# Reading an antibody interface with ribonuclease VapC

The target is ribonuclease VapC from Hyphomicrobiales: MTISILVDTNILIDLVAVKAEPAHREWSSRLLLDSAEAGRLVVNTVVWAEATQDYRDEARLRTVLSPLAIAEEDLPFAAAFPAGQAYRLYREREGKRDRTLPDFLIGAHALVAGHRLLTRDGRRYRTYFPALDVIDPESHP

The starting antibody Fv, with heavy (HC) and light (LC) chains each numbered sequentially: VH: EVQLVESGGGLVQPGGSLRLSCAASGFTFSSYIMNWVRQAPGKGLEWVSWIYFYNDDPYYADSVKGRFTISRDNAKNSLSLQMNSLRDEDTAVYYCARLERFGPYIALDVWGQGTTVTVSS VL: DIQMTQSPSSVSASVGDRVTITCRASQGIQKHLAWYQQKPGKAPKFLIYAASSLASGVPSRFSGSGSGTDFTLTISSLQPEDFATYYCLQLFLSPWTFGGGTKVEIK

In silico complex, binder last:
């Protein structure tokens, strides 16, 4: 069975952003390369939109990322309700509201598609998506 | 052999406090999400709380939120449940349980024997 | 919260009988469902994960099926050691929730 890994926005930004923190870039690059060797990398529409907000030439970005052979996968409609429910639970249970609905769409996509999720910030994904297999600095230092 | 052993149950008056412990052995405790599940006499199973590998930001059932605190000590392979402001409805056998991963799926695969908490006037 | 409705609440059966237990989720949970067996005075025993996959050491007379909202646990030929209460558990979204249980009793 081929392992598939959905790549979160912060991993891509760590790789491509000019001013990414060196420690974040080192970890994210290492785990991204390890994940590419172990299986198939995936990004979705939400991740792509967030990661590309400062880019003006999409073709150039695709060329830079091409060695990773990242598959592009649409956000499935089946992810919508789990995302909305997780977001509602987050808003009800946490006083600080520094997470937005896109994060929960990304987590829900990974859950319903059976992907592992590669992210630097996995704590809230695991809290609201307990079935999700999260790869982050806590589980993979 | 993977084992979970609960302790700390007993008789307590309403409004009282009690602390449960769960000793883990036979596996890498720090790599597993841990849970408390309870069962009132003659009733079904009710999930109570979970806690992740390294953090103290756990998740609670609404029925115990604000009164119970789950914690873990990975150096001692120990899970704890501090129960405050106890009510008659908290009377139950309390189990600790390990969450295991089977690919994209999970289950509570290993359970302790349980410890009995009785809240009685 | 996802509610799990389990039926029947009890069933009387004889050794050798085929027993079917159902569990219905209030929303789709794909195959994120586990089954547990519990005997009086004992901890629950892990039977099935992913709706249909048998845990290690579970006899082949146990089987599970279903996806989405409707799930079944079947014991093809009931044995004396199978008289117990059976619970489903959804593990799709927080908080995790159990069904109400089905007690399988000797007729």
């Amino acid at each position: 069975m081929t392992i598939s890994i959905l790549v979160d926005t912060n991993i891509l930004i760590d790789l491509v952003a000019v001013k990414a923190e060196p420690a974040h870039r080192e970890w994210s690059s290492r785990l991204l390369l390890d994940s590419a060797e172990a299986g198939r990398l995936v990004v979705n529409t939400v991740v792509w939109a967030e990661a590309t907000q400062d880019y003006r030439d999409e073709a150039r970005l695709r060329t830079v990322l091409s060695p990773l052979a990242i598959a592009e996968e649409d956000l499935p409609f089946a992810a919508a309700f789990p995302a909305g429910q997780a977001y509602r639970l987050y808003r009800e249970r946490e006083g600080k509201r520094d997470r937005t609905l896109p994060d929960f769409l990304i987590g829900a996509h990974a859950l319903v598609a059976g992907h592992r999720l590669l992210t630097r910030d996995g704590r809230r994904y695991r809290t609201y998506f307990p079935a999700l297999d999260v790869i982050d600095p806590e589980s993979h230092p | 052999e993977v084992q979970l052993v609960e302790s700390g149950g007993g008789l307590v008056q309403p409004g009282g406090s009690l602390r449960l412990s769960c000793a883990a052995s036979g596996f890498t405790f720090s790599s597993y999400i841990m849970n408390w599940v309870r069962q009132a006499p003659g009733k079904g199973l009710e999930w109570v709380s979970w806690i992740y590998f390294y953090n103290d930001d756990p998740y609670y059932a609404d029925s115990v939120k604000g009164r119970f605190t789950i914690s873990r000590d990975n150096a001692k392979n120990s899970l704890s449940l501090q129960m405050n402001s106890l009510r008659d409805e908290d009377t139950a056998v309390y189990y600790c349980a390990r969450l295991e991963r089977f690919g994209p799926y999970i289950a509570l695969d290993v359970w302790g024997q349980g410890t009995t908490v009785t809240v009685s006037s | 919260d996802i509610q799990m409705t389990q039926s029947p609440s009890s069933v009387s059966a004889s050794v050798g009988d085929r027993v079917t237990i159902t569990c219905r989720a209030s929303q789709g949970i794909q195959k994120h469902l586990a089954w547990y067996q519990q005997k009086p005075g004992k901890a629950p025993k892990f039977l099935i994960y992913a709706a249909s996959s048998l845990a290690s050491g579970v006899p082949s007379r146990f089987s599970g099926s279903g996806s989405g909202t409707d799930f079944t646990l079947t014991i093809s030929s009931l044995q004396p050691e199978d008289f117990a209460t059976y619970y489903c558990l959804q593990l799709f979204l927080s908080p995790w929730t159990f069904g109400g249980g089905t007690k399988v009793e000797i007729k």

Nothing here is measured; every structure and every effect on binding is a computed prediction.

## LC Q30E

Would the LC Q30E mutant bind better or worse than the starting design? Far worse, by prediction.

In CDR-L1, Q30 rests against target V112, near the end of a helix, and hydrogen bonds to its backbone. Glutamate keeps the shape but cannot donate a hydrogen bond, and its charge probably sits badly beside backbone oxygens. The mutant has no reliable modelled pose in which to check this.

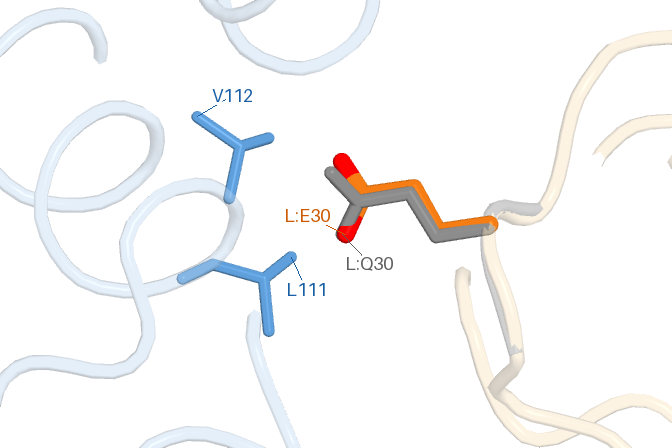
LC Q30E is laid onto the earlier pose beside L111 and V112, with the old side chain gray, the new one orange and target residues blue. Here and below, any dashes link polar atoms that lie close in one sampled model; the discussion ignores those that don't recur across predictions.

## HC N55D and LC W96Y

Does pairing HC N55D with LC W96Y compromise recognition of the target? Yes, predicted recognition suffers badly.

HC N55, in CDR-H2, only grazes target E138, while LC W96, in CDR-L3, lies against the target's loop residue P130. Aspartate might repel E138, and tyrosine might fit the proline less well. The mutant cannot be placed with confidence, and neither change can be blamed alone.

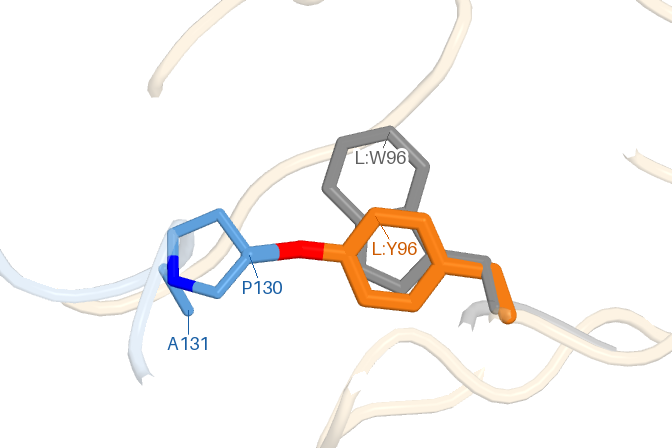
LC W96Y is shown with target P130 and A131.

## HC R101L

Does HC R101L impair binding? Yes, binding is predicted to be severely impaired.

From CDR-H3, R101 hydrogen bonds to the backbone of target A131 and L132 and leans on D133. A leucine side chain can make neither bond, which may be why no dependable pose emerges.

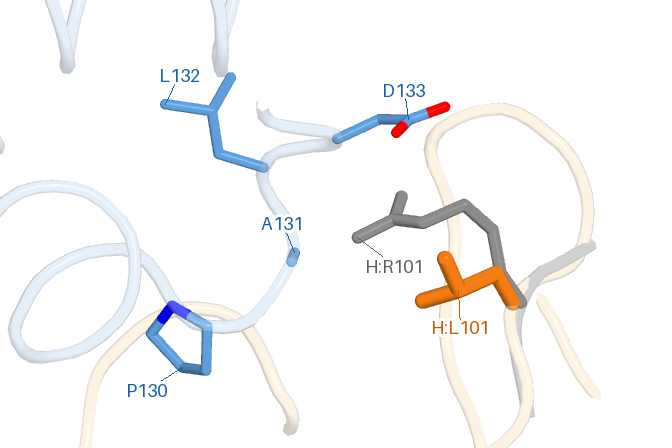
HC R101L is laid onto the earlier pose near target A131, L132 and D133.

## HC N55W and HC R101W

How is binding affected by HC N55W together with HC R101W? Very negatively, according to the prediction.

One tryptophan adds bulk where HC N55 brushes target E138. The other, rigid and uncharged, is unlikely to reproduce the arginine's bonds to target A131 and L132. With no trustworthy pose, their separate effects remain unknown.

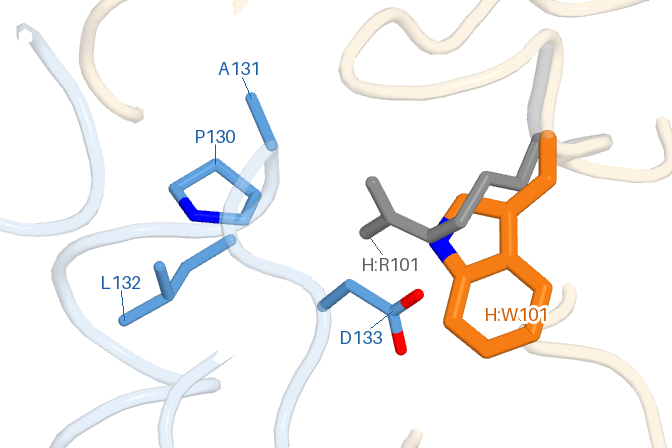
HC R101W is laid onto the earlier pose alongside target P130 through D133.

## LC L93F

What happens to binding when the antibody carries LC L93F? It is expected to deteriorate, so the starting design remains the running best.

L93, in CDR-L3, nestles against target P82 and F129. Phenylalanine is also hydrophobic, but its broad ring may not fit the same space. The mutant's placement is too uncertain to confirm a clash.

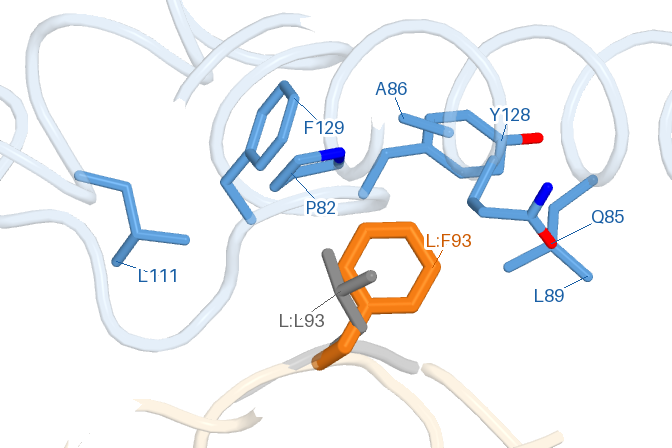
LC L93F is shown among target residues including P82, L89, Y128 and F129.

## HC Y54S

Is HC Y54S good or bad for binding? Good, by prediction, and this mutant becomes the running best.

In CDR-H2, Y54 lies against E138 in a target loop. Serine hydrogen bonds to that glutamate through both its side chain and its backbone, although HC W50 loses contact with target T127. A small polar residue probably lets the loop approach the acid more favorably than a ring does.

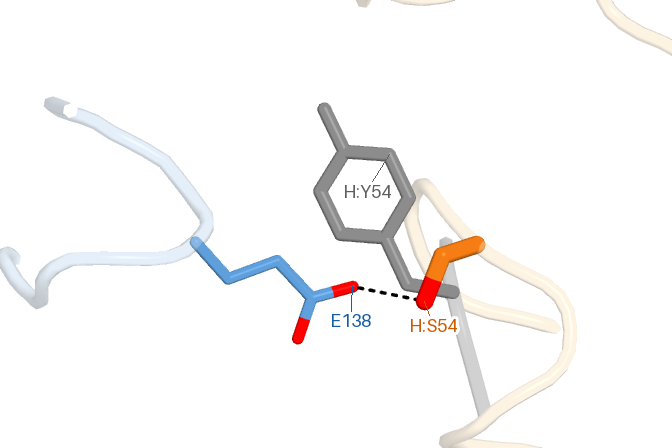
HC Y54S is shown beside target E138.

## HC D56G and LC Q30N

Would a mutant with HC D56G and LC Q30N bind better or worse than the running best? Worse, the prediction says.

HC position 56, in CDR-H2, keeps its backbone hydrogen bond to target R123. LC N30, however, loses the glutamine's bond to target V112 and scarcely reaches it. Elsewhere, HC S54 loses its backbone bond to target E138, while HC W50 regains target T127. Asparagine may be too short, and glycine may loosen its loop; either or both could be responsible.

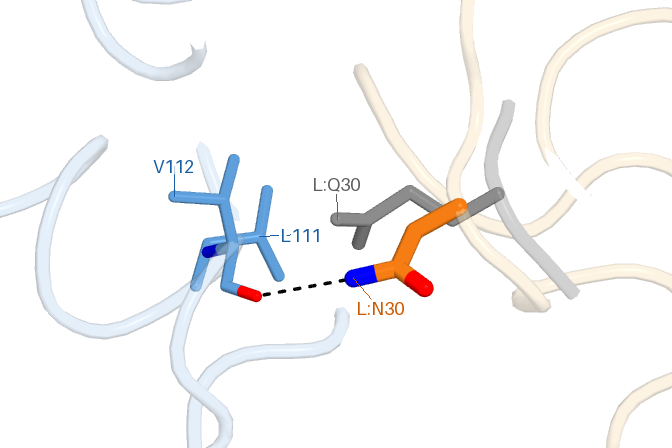
LC Q30N is shown with target L111 and V112.

## LC Q27D

Does LC Q27D compromise recognition? No, predicted recognition is about the same, and the change is not kept.

This CDR-L1 position touches F81 on a target helix as either glutamine or aspartate. The contact seems to tolerate a shorter, charged side chain.

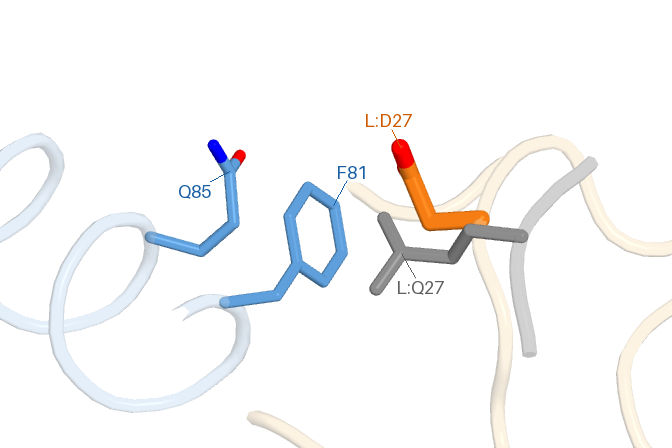
LC Q27D is shown near target F81 and Q85.

## HC I33R

Does HC I33R impair binding? No, it improves predicted binding and joins HC Y54S in the running best.

I33, in CDR-H1, has no lasting contact with the target. Arginine reaches the backbone of target P130 and hydrogen bonds to it, and HC W50 again meets target T127. The likely advantage is a long donor side chain finding a carbonyl that isoleucine cannot use.

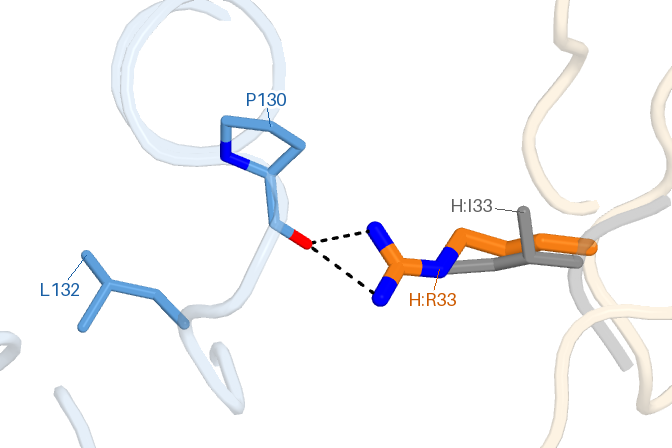
HC I33R is shown with target P130 and L132.

## HC R101H

How is binding affected by HC R101H? Negatively, in the model.

In the running best, R101 forms a salt bridge with target D133 as well as its bonds to the backbone of A131 and L132. Histidine still touches D133 but loses all these polar links. As with leucine, the replacement probably lacks the reach and the array of donors that this stretch needs.

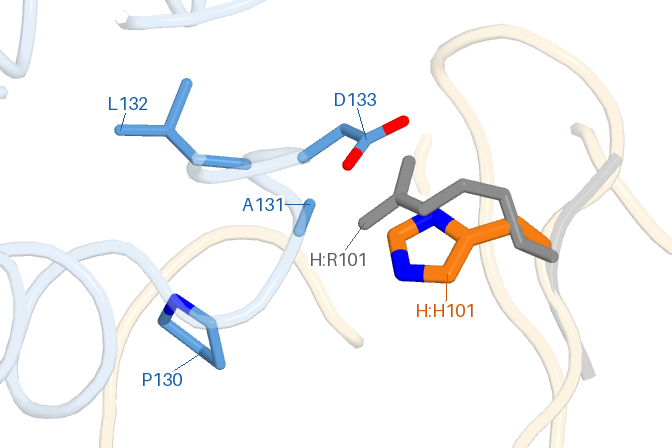
HC R101H is shown alongside target P130 through D133.

## LC S94H

What happens to binding when the antibody carries LC S94H? Predicted binding weakens.

S94, in CDR-L3, hydrogen bonds to the backbone of target T127. Histidine trades that bond for contact with target P130, and the backbone bond from HC Y60 to target R93 also disappears. The larger ring may shift the antibody where a small hydroxyl fits neatly.

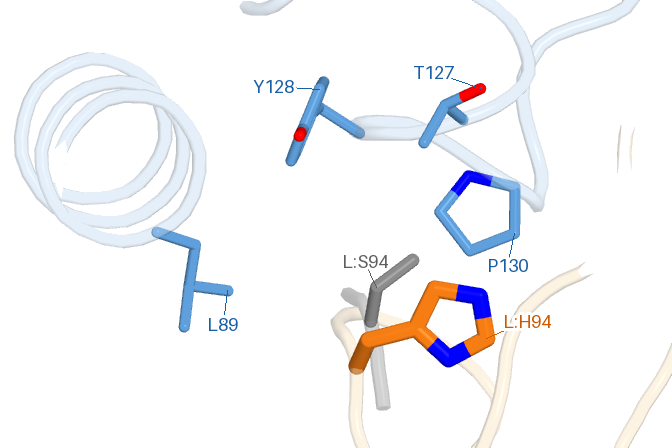
LC S94H is shown with target L89, T127, Y128 and P130.

## LC Q27L

Is LC Q27L good or bad for binding? Neither, by prediction, so glutamine stays.

Leucine keeps the contact with target F81 and adds one with Q85. Touching more of this helix apparently earns little, perhaps because a polar glutamine offers leucine little hydrophobic surface.

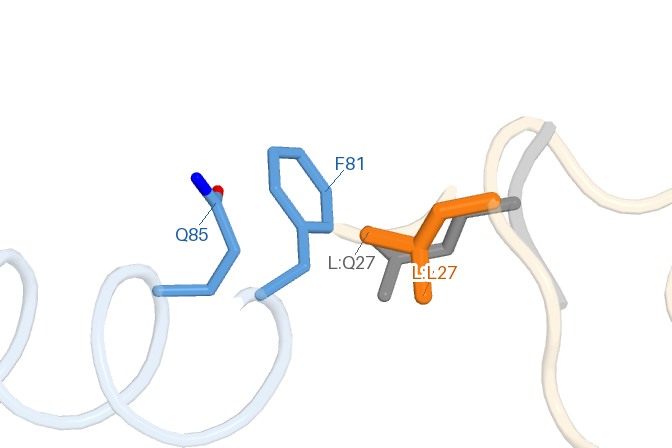
LC Q27L is shown beside target F81 and Q85.

## HC P104R and LC W96L

Would a mutant with HC P104R and LC W96L bind better or worse than the running best? Better, as modelled, and both changes carry forward.

HC P104, in CDR-H3, only skims target G114 and A131. Arginine lies against G114 and hydrogen bonds to the backbone of target L111 and V112. A helix ends here, and the free carbonyls at such an end generally suit a positive donor.

LC L96 keeps the tryptophan's contact with target P130. HC I106 now meets that proline too, and LC S94 gains a backbone-to-backbone bond with target Y128, although HC R101 loses its salt bridge to target D133. The new arginine bonds may drive the gain, or the smaller leucine may allow a closer fit; neither change is tested alone.

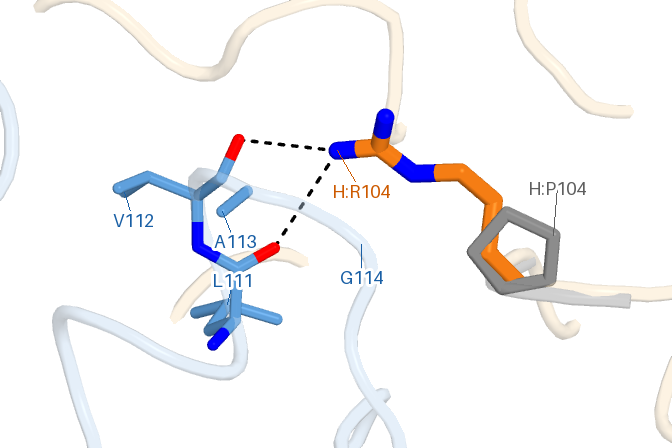
HC P104R is shown with target L111 through G114.

## HC F53L

Does HC F53L compromise recognition? No, predicted recognition improves, making this the running best.

Either side chain at this CDR-H2 position makes only glancing contact with target E138, so direct contacts do not explain the result. Nearby, HC Y52 gains a hydrogen bond to target R126 and HC Y59 gains one to target R93, while HC D57 loses a salt bridge with R126. Leucine may help indirectly by letting the loop settle differently.

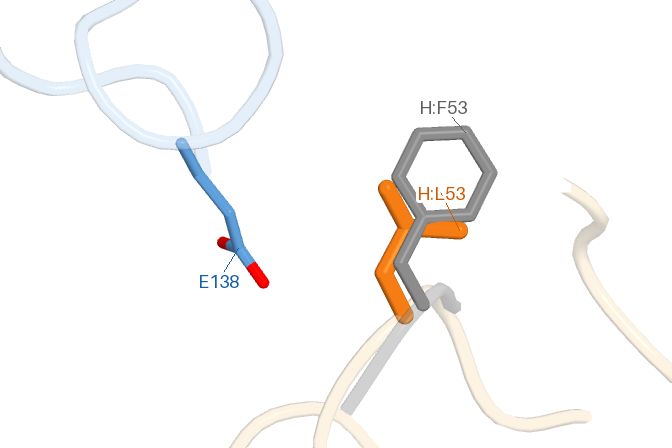
HC F53L is shown near target E138.

## HC D57H

Does HC D57H impair binding? No, predicted binding is left about level, and aspartate stays.

D57, in CDR-H2, forms a salt bridge with target R123 but also sits near the negative charge of target E138. Histidine still touches R123, gives up the bridge and hydrogen bonds to E138. The lost attraction and the friendlier relation with E138 may cancel.

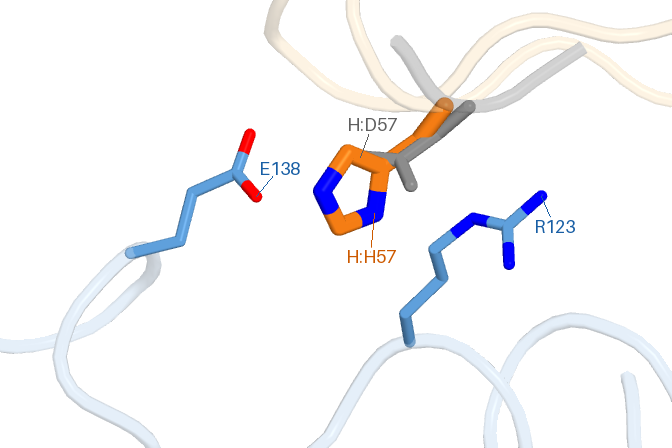
HC D57H is shown with target R123 and E138.

## LC Q27D on the updated running best

How is binding affected by LC Q27D now that other positions have changed? It isn't, really, in the prediction, and the change is left out.

Aspartate again simply preserves the glutamine's contact with target F81. The same result in two backgrounds suggests a tolerant position.

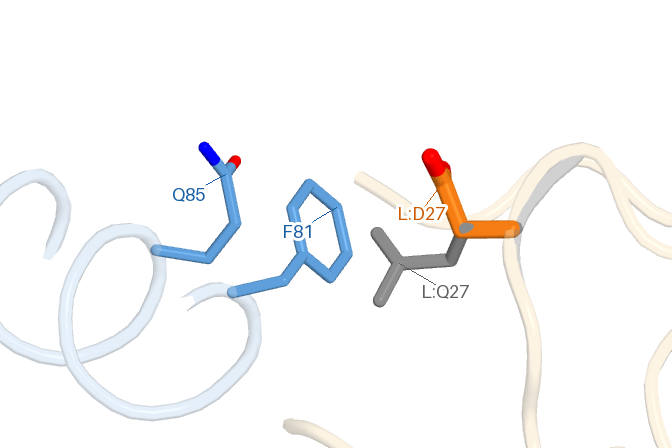
LC Q27D is shown with target F81 and Q85.

## HC D57N

What happens to binding when the antibody carries HC D57N? It is expected to stay level, and the running best stands.

Asparagine remains against target R123, dropping both the salt bridge and the like-charge pairing with target E138. As with histidine, this suggests that the aspartate's charge costs about as much as it earns.

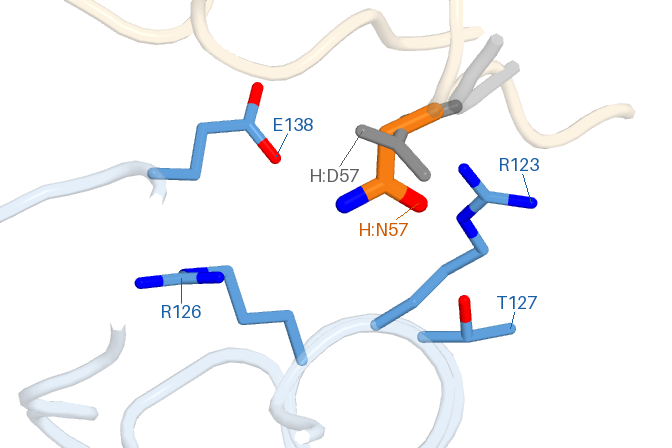
HC D57N is shown among target R123, R126, T127 and E138.

## The overall best design

The best design carries HC I33R, F53L, Y54S and P104R with LC W96L. Its predicted binding is far better than that of the starting design, and its interface is modelled with confidence.

Its sequence is: VH: EVQLVESGGGLVQPGGSLRLSCAASGFTFSSYRMNWVRQAPGKGLEWVSWIYLSNDDPYYADSVKGRFTISRDNAKNSLSLQMNSLRDEDTAVYYCARLERFGRYIALDVWGQGTTVTVSS VL: DIQMTQSPSSVSASVGDRVTITCRASQGIQKHLAWYQQKPGKAPKFLIYAASSLASGVPSRFSGSGSGTDFTLTISSLQPEDFATYYCLQLFLSPLTFGGGTKVEIK

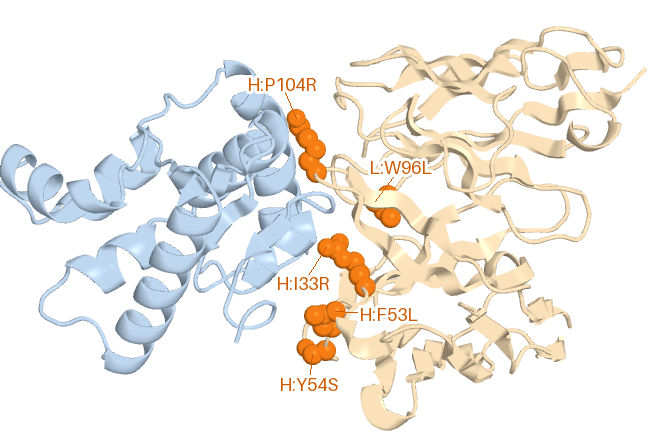
The whole final complex is shown with the target pale blue, the antibody pale orange and the side chains that differ from the start as orange spheres.

## What VapC wants from a binder

Above all, the predictions favor hydrogen bond donors that reach the target's backbone. Arginines at HC 33 and HC 101 serve target P130 through L132, and a small serine at LC 94 serves target T127 and Y128. The helix end at target L111 and V112 takes glutamine at LC 30 and arginine at HC 104, the latter supported only in combination with leucine at LC 96.

Around these bonds, the favored design places hydrophobic side chains: HC W50, HC I106 and LC L96 on target P130, and LC F92 and L93 around target P82. HC Y52 bonds to target R126, while HC Y59 and the framework's D62 hold target R93. Leucine at HC 53 and serine at HC 54 are preferred to the original aromatics, though the serine's bonds to target E138 are not evident in the final complex.

The predictions argue against replacing HC R101, making LC 30 acidic, or putting a ring at LC 93 or LC 94. LC 27 and HC 57 accept the alternatives tried, with no expected gain in binding.